The target is an SRPBCC family protein from Cyanophyceae.

Target sequence: MEIFSIEKTLLINAPTNEVFDALTNSNKIVQYYPLEEVISDWQVDSEIICKGNVDGNSFSDYGKIDVLLPNEKFQYTYWSTNHGTERTSQNYVTICYSLSEQDNGTTLTLEQKNIQSEPIYLQMLQVWDFLLSNLKNFVEKNRSSTV

Starting binder sequence: MLEEIEFDLSSDMTLEEYREMLEEIYEEFREQADKADDEDYKKILARFYHTFDRAAYKFLKLLKEREQ

Predicted complex (target, then binder):
């Protein structure tokens, strides 16, 4: 059985605190992610519940926050009703965002490991390119101006 | 203007044909996204994410049916 992993890195022309806030703020996530609602207490071990709808078909994503280091790292688990798998720990994936300061921006690294299906790996390669582009555009469009 | 993107999986589709289909769907969403205003962009994003989820799970189901 082959195991796949994804790692993608991009430069975001915004401060790390603004990138981190966009990743961990429910009201911002729904602006660049295809979700109607993100529910979480935003603490380590808190649940994350994401709800959305496409063409009248509701879906729910469930996760738990594993790591929440301000301006440095956000790691969470993820499972969706769309997957058609049982909601067990073995069917959750782990997503990790790591941030590193640059002179005038932030280097963001996305990791998704232990992907056990080549069709899912191929799909997620495309999905992450689009998602990360949307995050970058959102943050850069809404970045704070200098004083 | 938003377009709905539909896909159809043949019962004997190969992994290579699936990969090619994903690339075609991605390029169509990218073209729509590049043309969209802010309001339409959010709708395109929602359809992209769910189109890809639906495609992946349908294809996994077909592969499992072939393994019998």
């Amino acid at each position: 059985m082959e195991i796949f992993s994804i790692e993608k890195t991009l430069l975001i022309n915004a401060p790390t605190n603004e990138v981190f806030d966009a990743l961990t703020n429910s009201n911002k996530i729904v602006q660049y992610y295809p979700l109607e609602e993100v529910i979480s207490d935003w603490q380590v071990d808190s649940e994350i519940i994401c709800k959305g709808n496409v063409d009248g078909n509701s879906f729910s994503d469930y996760g738990k926050i594993d790591v929440l280091l301000p301006n440095e790292k956000f790691q969470y688990t993820y499972w969706s009703t769309n997957h058609g798998t049982e909601r067990t720990s073995q069917n959750y994936v782990t997503i990790c965002y790591s941030l590193s300061e640059q002179d005038n921006g932030t280097t963001l690294t996305l990791e998704q490991k232990n992907i056990q299906s080549e069709p899912i790996y191929l799909q997620m390669l495309q999905v992450w390119d689009f998602l990360l582009s949307n995050l970058k555009n959102f943050v850069e469009k809404n970045r704070s101006s200098t004083v | 203007m938003l377009e709905e993107i539909e896909f159809d999986l043949s019962s004997d589709m190969t992994l290579e044909e699936y990969r090619e289909m994903l690339e075609e769907i991605y390029e169509e969403f990218r073209e729509q996204a590049d043309k969209a205003d802010d309001e339409d962009y959010k709708k395109i994003l929602a359809r992209f994410y769910h189109t890809f989820d639906r495609a992946a799970y349908k294809f996994l189901k077909l592969l499992k049916e072939r393994e019998q």

All structures and binding outcomes here are computational predictions, and none has been measured.

## Design 1: Y18M

Q: What happens to predicted binding when the binder carries Y18M?

A: It deteriorates, so the starting binder remains the parent sequence. Y18, in the binder's first helix, rests against target P119. Aromatic rings stack well on proline, which methionine may not reproduce, but the mutant cannot be placed reliably on the target.

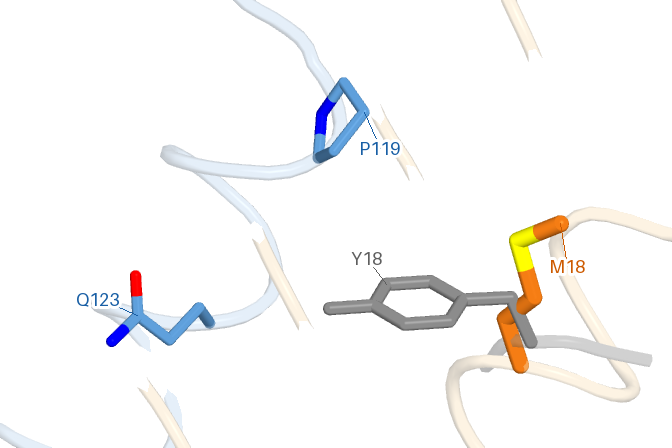
Y18M near target P119 and Q123, with the old side chain gray, the new one orange and target residues blue. Throughout, dashed lines are the polar contacts of just the one model drawn; only those that persist from model to model count as bonds in the text.

## Design 2: Y18I

Q: Is the predicted effect of Y18I on affinity enhancing, neutral or detrimental?

A: Strongly detrimental, and the mutation is dropped. No dependable bound structure emerges. Isoleucine is hydrophobic but short and branched, suggesting that hydrophobicity alone cannot replace tyrosine against target P119.

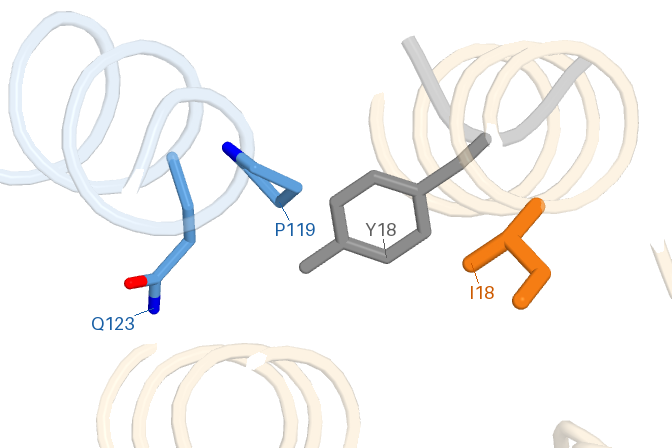
Y18I beside target P119 and Q123.

## Design 3: F48Y/Y49F

Q: If the binder carried F48Y/Y49F, would its predicted binding get stronger?

A: No, it would stay about the same, and neither mutation is kept. The pair moves a hydroxyl between neighbors in the second helix. Position 48 loses its steady hold on target V127 and F130, while position 49 keeps target P34 and trades L131 for V127. Binder F29 reaches target F130, but binder L15 and Y26 lose target P119 and Q126, respectively. The gains and losses may offset each other.

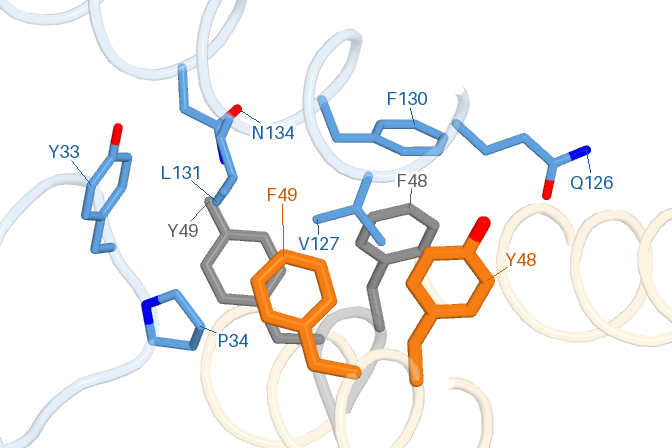
F48Y/Y49F among target P34, V127, F130 and L131.

## Design 4: Y41E/L45Y

Q: Does Y41E/L45Y give better predicted affinity than the parent sequence?

A: No, poorer affinity, so the pair is discarded. In the second helix, Y41 hydrogen-bonds to target N134, and L45 nestles among target Y33, P34, F130 and N134. Glutamate may miss that bond, or tyrosine may crowd the leucine's space. The mutant's placement is uncertain, and neither mutation can be singled out.

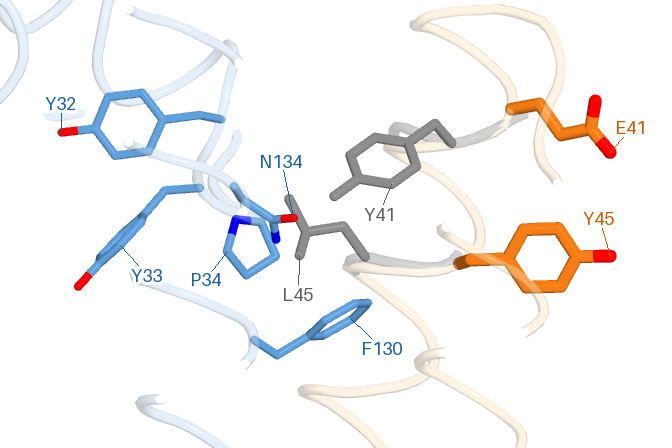
Y41E/L45Y laid onto the parent's pose, near target Y33, P34, F130 and N134.

## Design 5: D53E

Q: Which is predicted to bind more strongly, D53E or the parent sequence?

A: Neither; they look equivalent, and the parent stays. D53, in the second helix, only grazes target Y78, N82 and Q123. The longer glutamate hydrogen-bonds to N82, while binder L15 loses target P119. An added hydrogen bond need not pay off, perhaps because it replaces bonds to water.

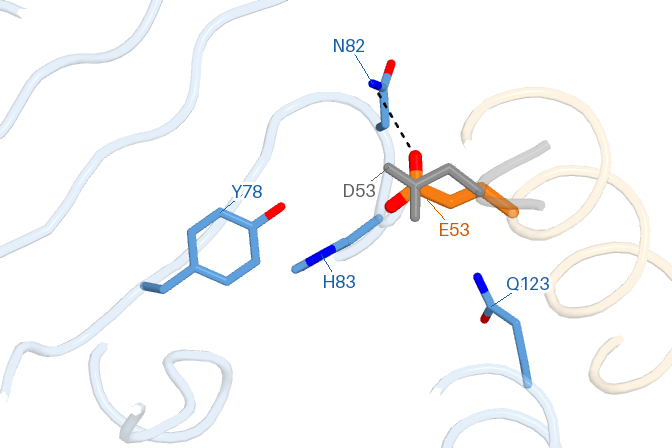
D53E near target Y78, N82 and Q123.

## Design 6: Y57Q

Q: How does predicted binding respond to Y57Q?

A: It stays level, and the mutation is not kept. Y57, in the second helix, hydrogen-bonds to target H83 and lies against H83 and I120. Glutamine instead bonds to the backbone of target N82, and binder A56 loses target Q123. The ring appears replaceable.

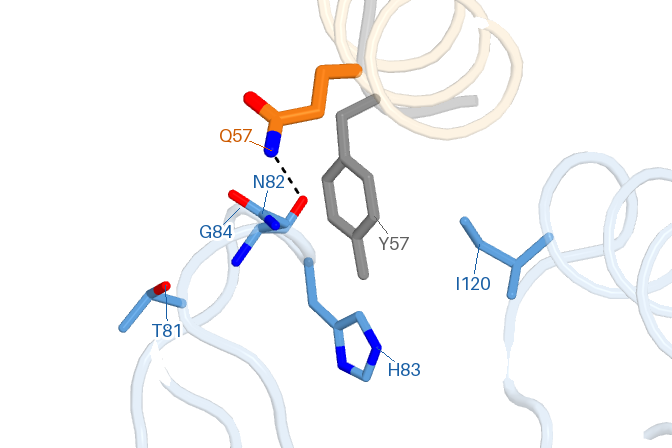
Y57Q near target N82, H83 and I120.

## Design 7: L22F

Q: Would you classify L22F as enhancing, neutral or detrimental for predicted affinity?

A: Neutral, so the parent sequence stands. In the first helix, phenylalanine keeps leucine's contacts with target L122 and Q123 and adds Q126. However, binder L15 loses L122 and binder F52 loses Q126, so the larger ring seems mainly to take over surface from its neighbors.

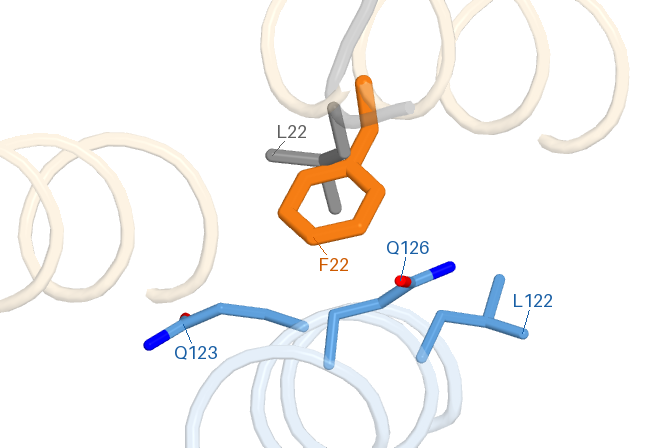
L22F against target L122, Q123 and Q126.

## Design 8: L15F/F59E

Q: Would L15F/F59E strengthen predicted binding?

A: No, it would weaken it, and the pair is dropped. Binder L15 touches target E118, P119 and L122, and binder F59 meets P119 from the second helix. The mutant has no trustworthy binding mode. Extra bulk at 15 could be responsible, as could a charge replacing the ring at 59.

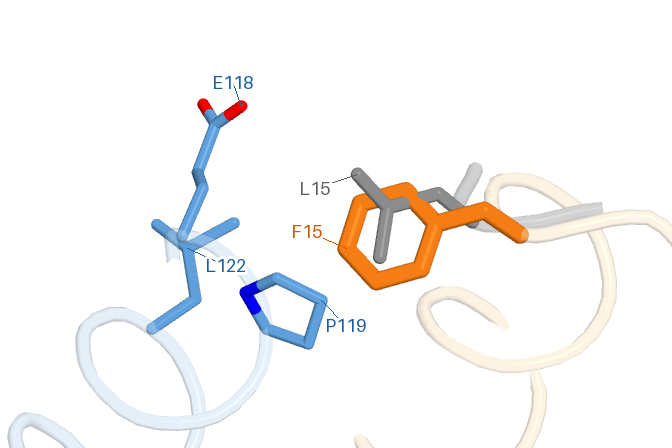
L15F near target E118, P119 and L122.

## Design 9: Y18Q/F52L

Q: Is predicted affinity better with Y18Q/F52L than with the parent sequence?

A: No, it is poorer, so neither mutation is kept. The pair removes the binder's Y18 ring from target P119 and its F52 ring, in the second helix, from target Q123, Q126 and V127. The resulting complex is uncertain, and this design alone cannot separate the effects.

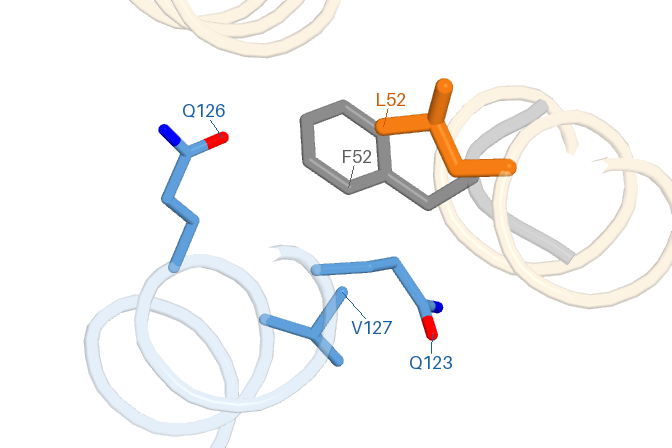
F52L near target Q123, Q126 and V127.

## Design 10: E23F

Q: Rank E23F against the parent sequence: which is expected to bind more strongly?

A: They look equivalent, and the parent is retained. Glutamate and phenylalanine at this first-helix position both just brush target Q126. A large hydrophobic side chain probably offers little where it has so little to cover.

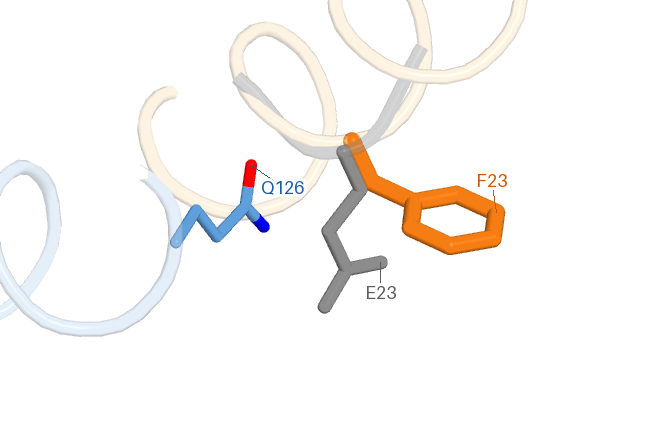
E23F beside target Q126.

## Design 11: Y57G

Q: What happens to predicted binding with Y57G?

A: It stays level, and the parent sequence is unchanged. Glycine gives up the contacts with target H83 and I120, binder A56 loses target Q123, and binder R30 gains target F130. Together with Y57Q, this suggests that the tyrosine contributes little despite its hydrogen bond.

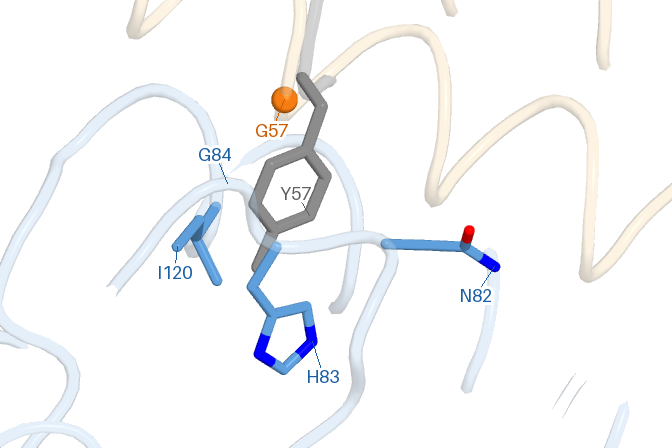
Y57G near target H83 and I120.

## Design 12: F48M

Q: Is F48M predicted to be enhancing, neutral or detrimental for affinity?

A: Neutral, and it is not carried forward. Methionine keeps the contact with target F130 but lets go of V127. A flexible nonpolar side chain apparently serves about as well as a ring here.

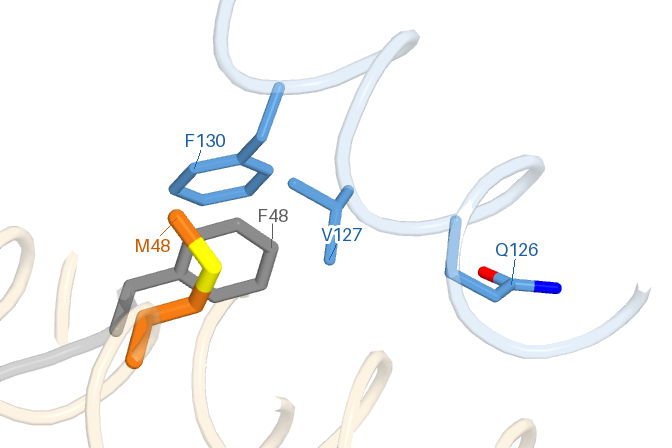
F48M near target V127 and F130.

## Design 13: R47F/F59L

Q: If the binder carried R47F/F59L, would its predicted binding get stronger?

A: No, it would weaken, so the pair is discarded. Phenylalanine cannot form the salt bridge that R47, in the second helix, makes with target D55, and leucine at 59 offers target P119 no ring. Either loss could matter, and the bound arrangement is unresolved. Both designs that alter binder F59 fare worse, but each includes another mutation.

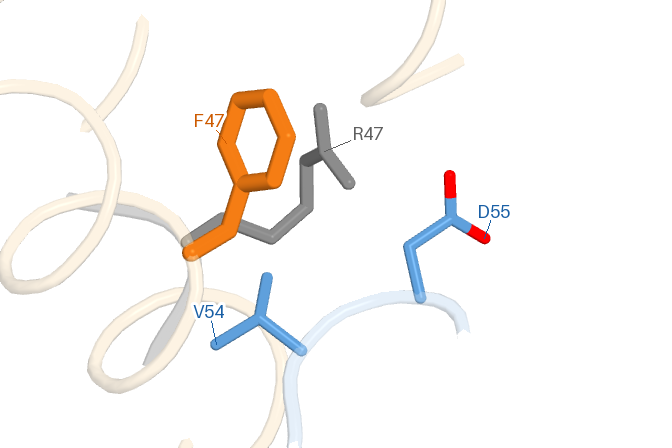
R47F near target V54 and D55.

## Design 14: Y18Q

Q: Does Y18Q alone give better predicted affinity than the parent sequence?

A: No, far poorer affinity, and it is dropped. Again no reliable complex emerges. Methionine, isoleucine and glutamine all fall short, suggesting that tyrosine's ring against target P119 matters. Y18Q could by itself account for the decline in design 9, though the contacts do not explain why that pair suffers less.

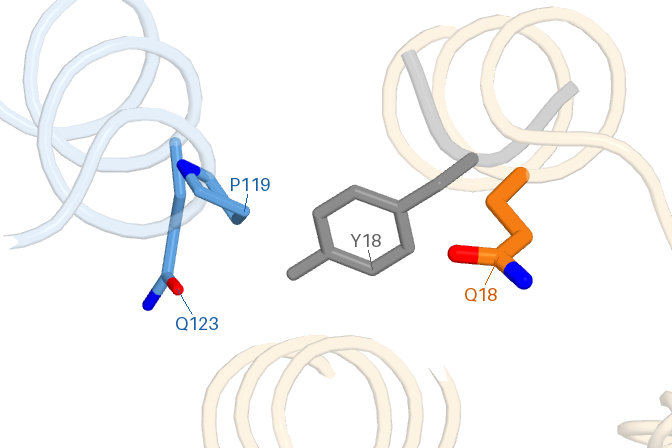
Y18Q beside target P119 and Q123.

## Design 15: A33Y

Q: Which is predicted to bind more strongly, A33Y or the parent sequence?

A: The parent, by a wide margin, so it stays. Binder A33, in the first helix, sits against target F130. Tyrosine may be too large for that space, although the mutant's position is too uncertain to confirm a clash.

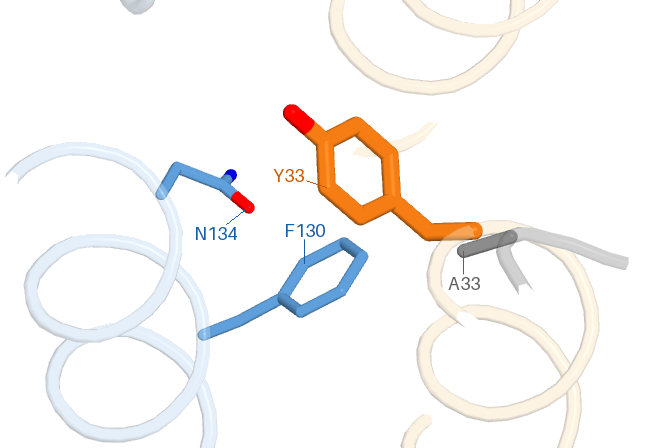
A33Y laid onto the parent's pose, near target F130 and N134.

## Design 16: F52M

Q: How does predicted binding respond to F52M?

A: It improves greatly, and this design becomes the parent sequence. Methionine touches the same target residues as phenylalanine: Q123, Q126 and V127. The gain shows up nearby, where binder Y18 now hydrogen-bonds to the backbone of target P119 and reaches target L122. The slimmer, flexible side chain may let the binder settle more snugly against this target helix.

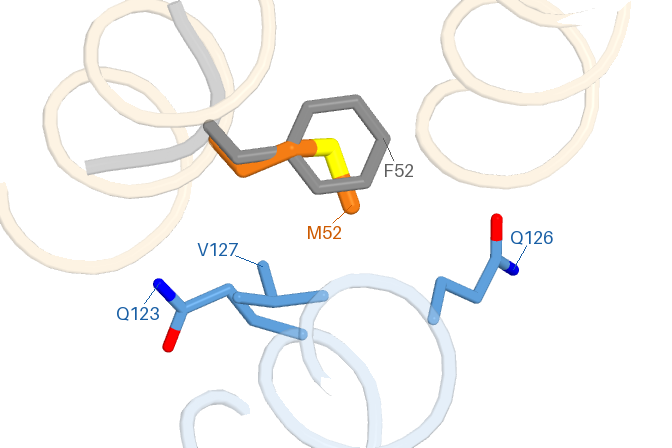
F52M against target Q123, Q126 and V127.

## Design 17: E23H/D53N

Q: Added to F52M, is E23H/D53N enhancing, neutral or detrimental for predicted affinity?

A: Enhancing, and both mutations are kept. H23, like glutamate, only skims target Q126. N53 retains the hydrogen bond that D53 makes to target Q123 in this parent, and adds contact with target N82. Binder K42 gains hydrogen bonds to the backbone of target Y33 and L35, while binder Y49 and Y57 lose their packing with target L131 and H83, respectively. Removing negative charge may help, but neither mutation is tested alone.

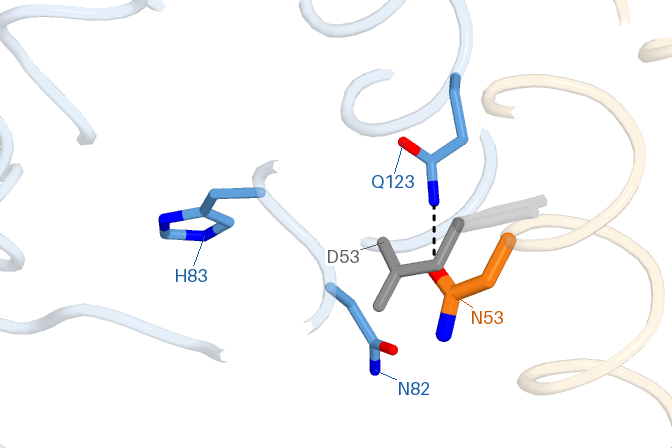
D53N near target N82, H83 and Q123.

## The final design

The best design carries E23H/F52M/D53N. It has a confidently modelled interface and is predicted to bind far better than the starting binder.

Final binder sequence: MLEEIEFDLSSDMTLEEYREMLHEIYEEFREQADKADDEDYKKILARFYHTMNRAAYKFLKLLKEREQ

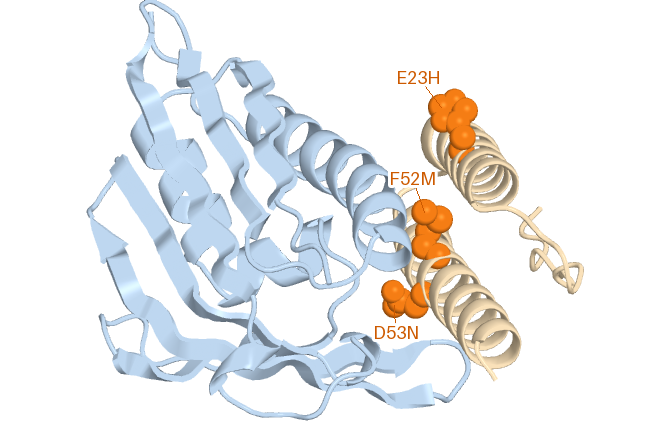
The final complex, with the target pale blue, the binder pale orange and the side chains that differ from the start as orange spheres.

## What the target wants

The predictions favor close, mostly nonpolar packing along the target's helical surface from P119 to F130. The best-supported binder choices are tyrosine at 18, against target P119 and L122, and methionine at 52, against target Q123, Q126 and V127. Position 33 fares far better with small alanine than with tyrosine.

The predictions also favor keeping binder L15, Y41, L45, R47 and F59, though these are tested only in pairs. The leucines and F59 supply hydrophobic packing, Y41 bonds to target N134, and R47 pairs with target D55. H23 and N53 are favored together.

Binder positions 22 and 48 tolerate the other nonpolar side chains tried, and 57 even tolerates glycine. Avoid replacing Y18 with a nonaromatic residue or putting a bulky ring at 33, and do not assume that an extra contact means stronger predicted binding.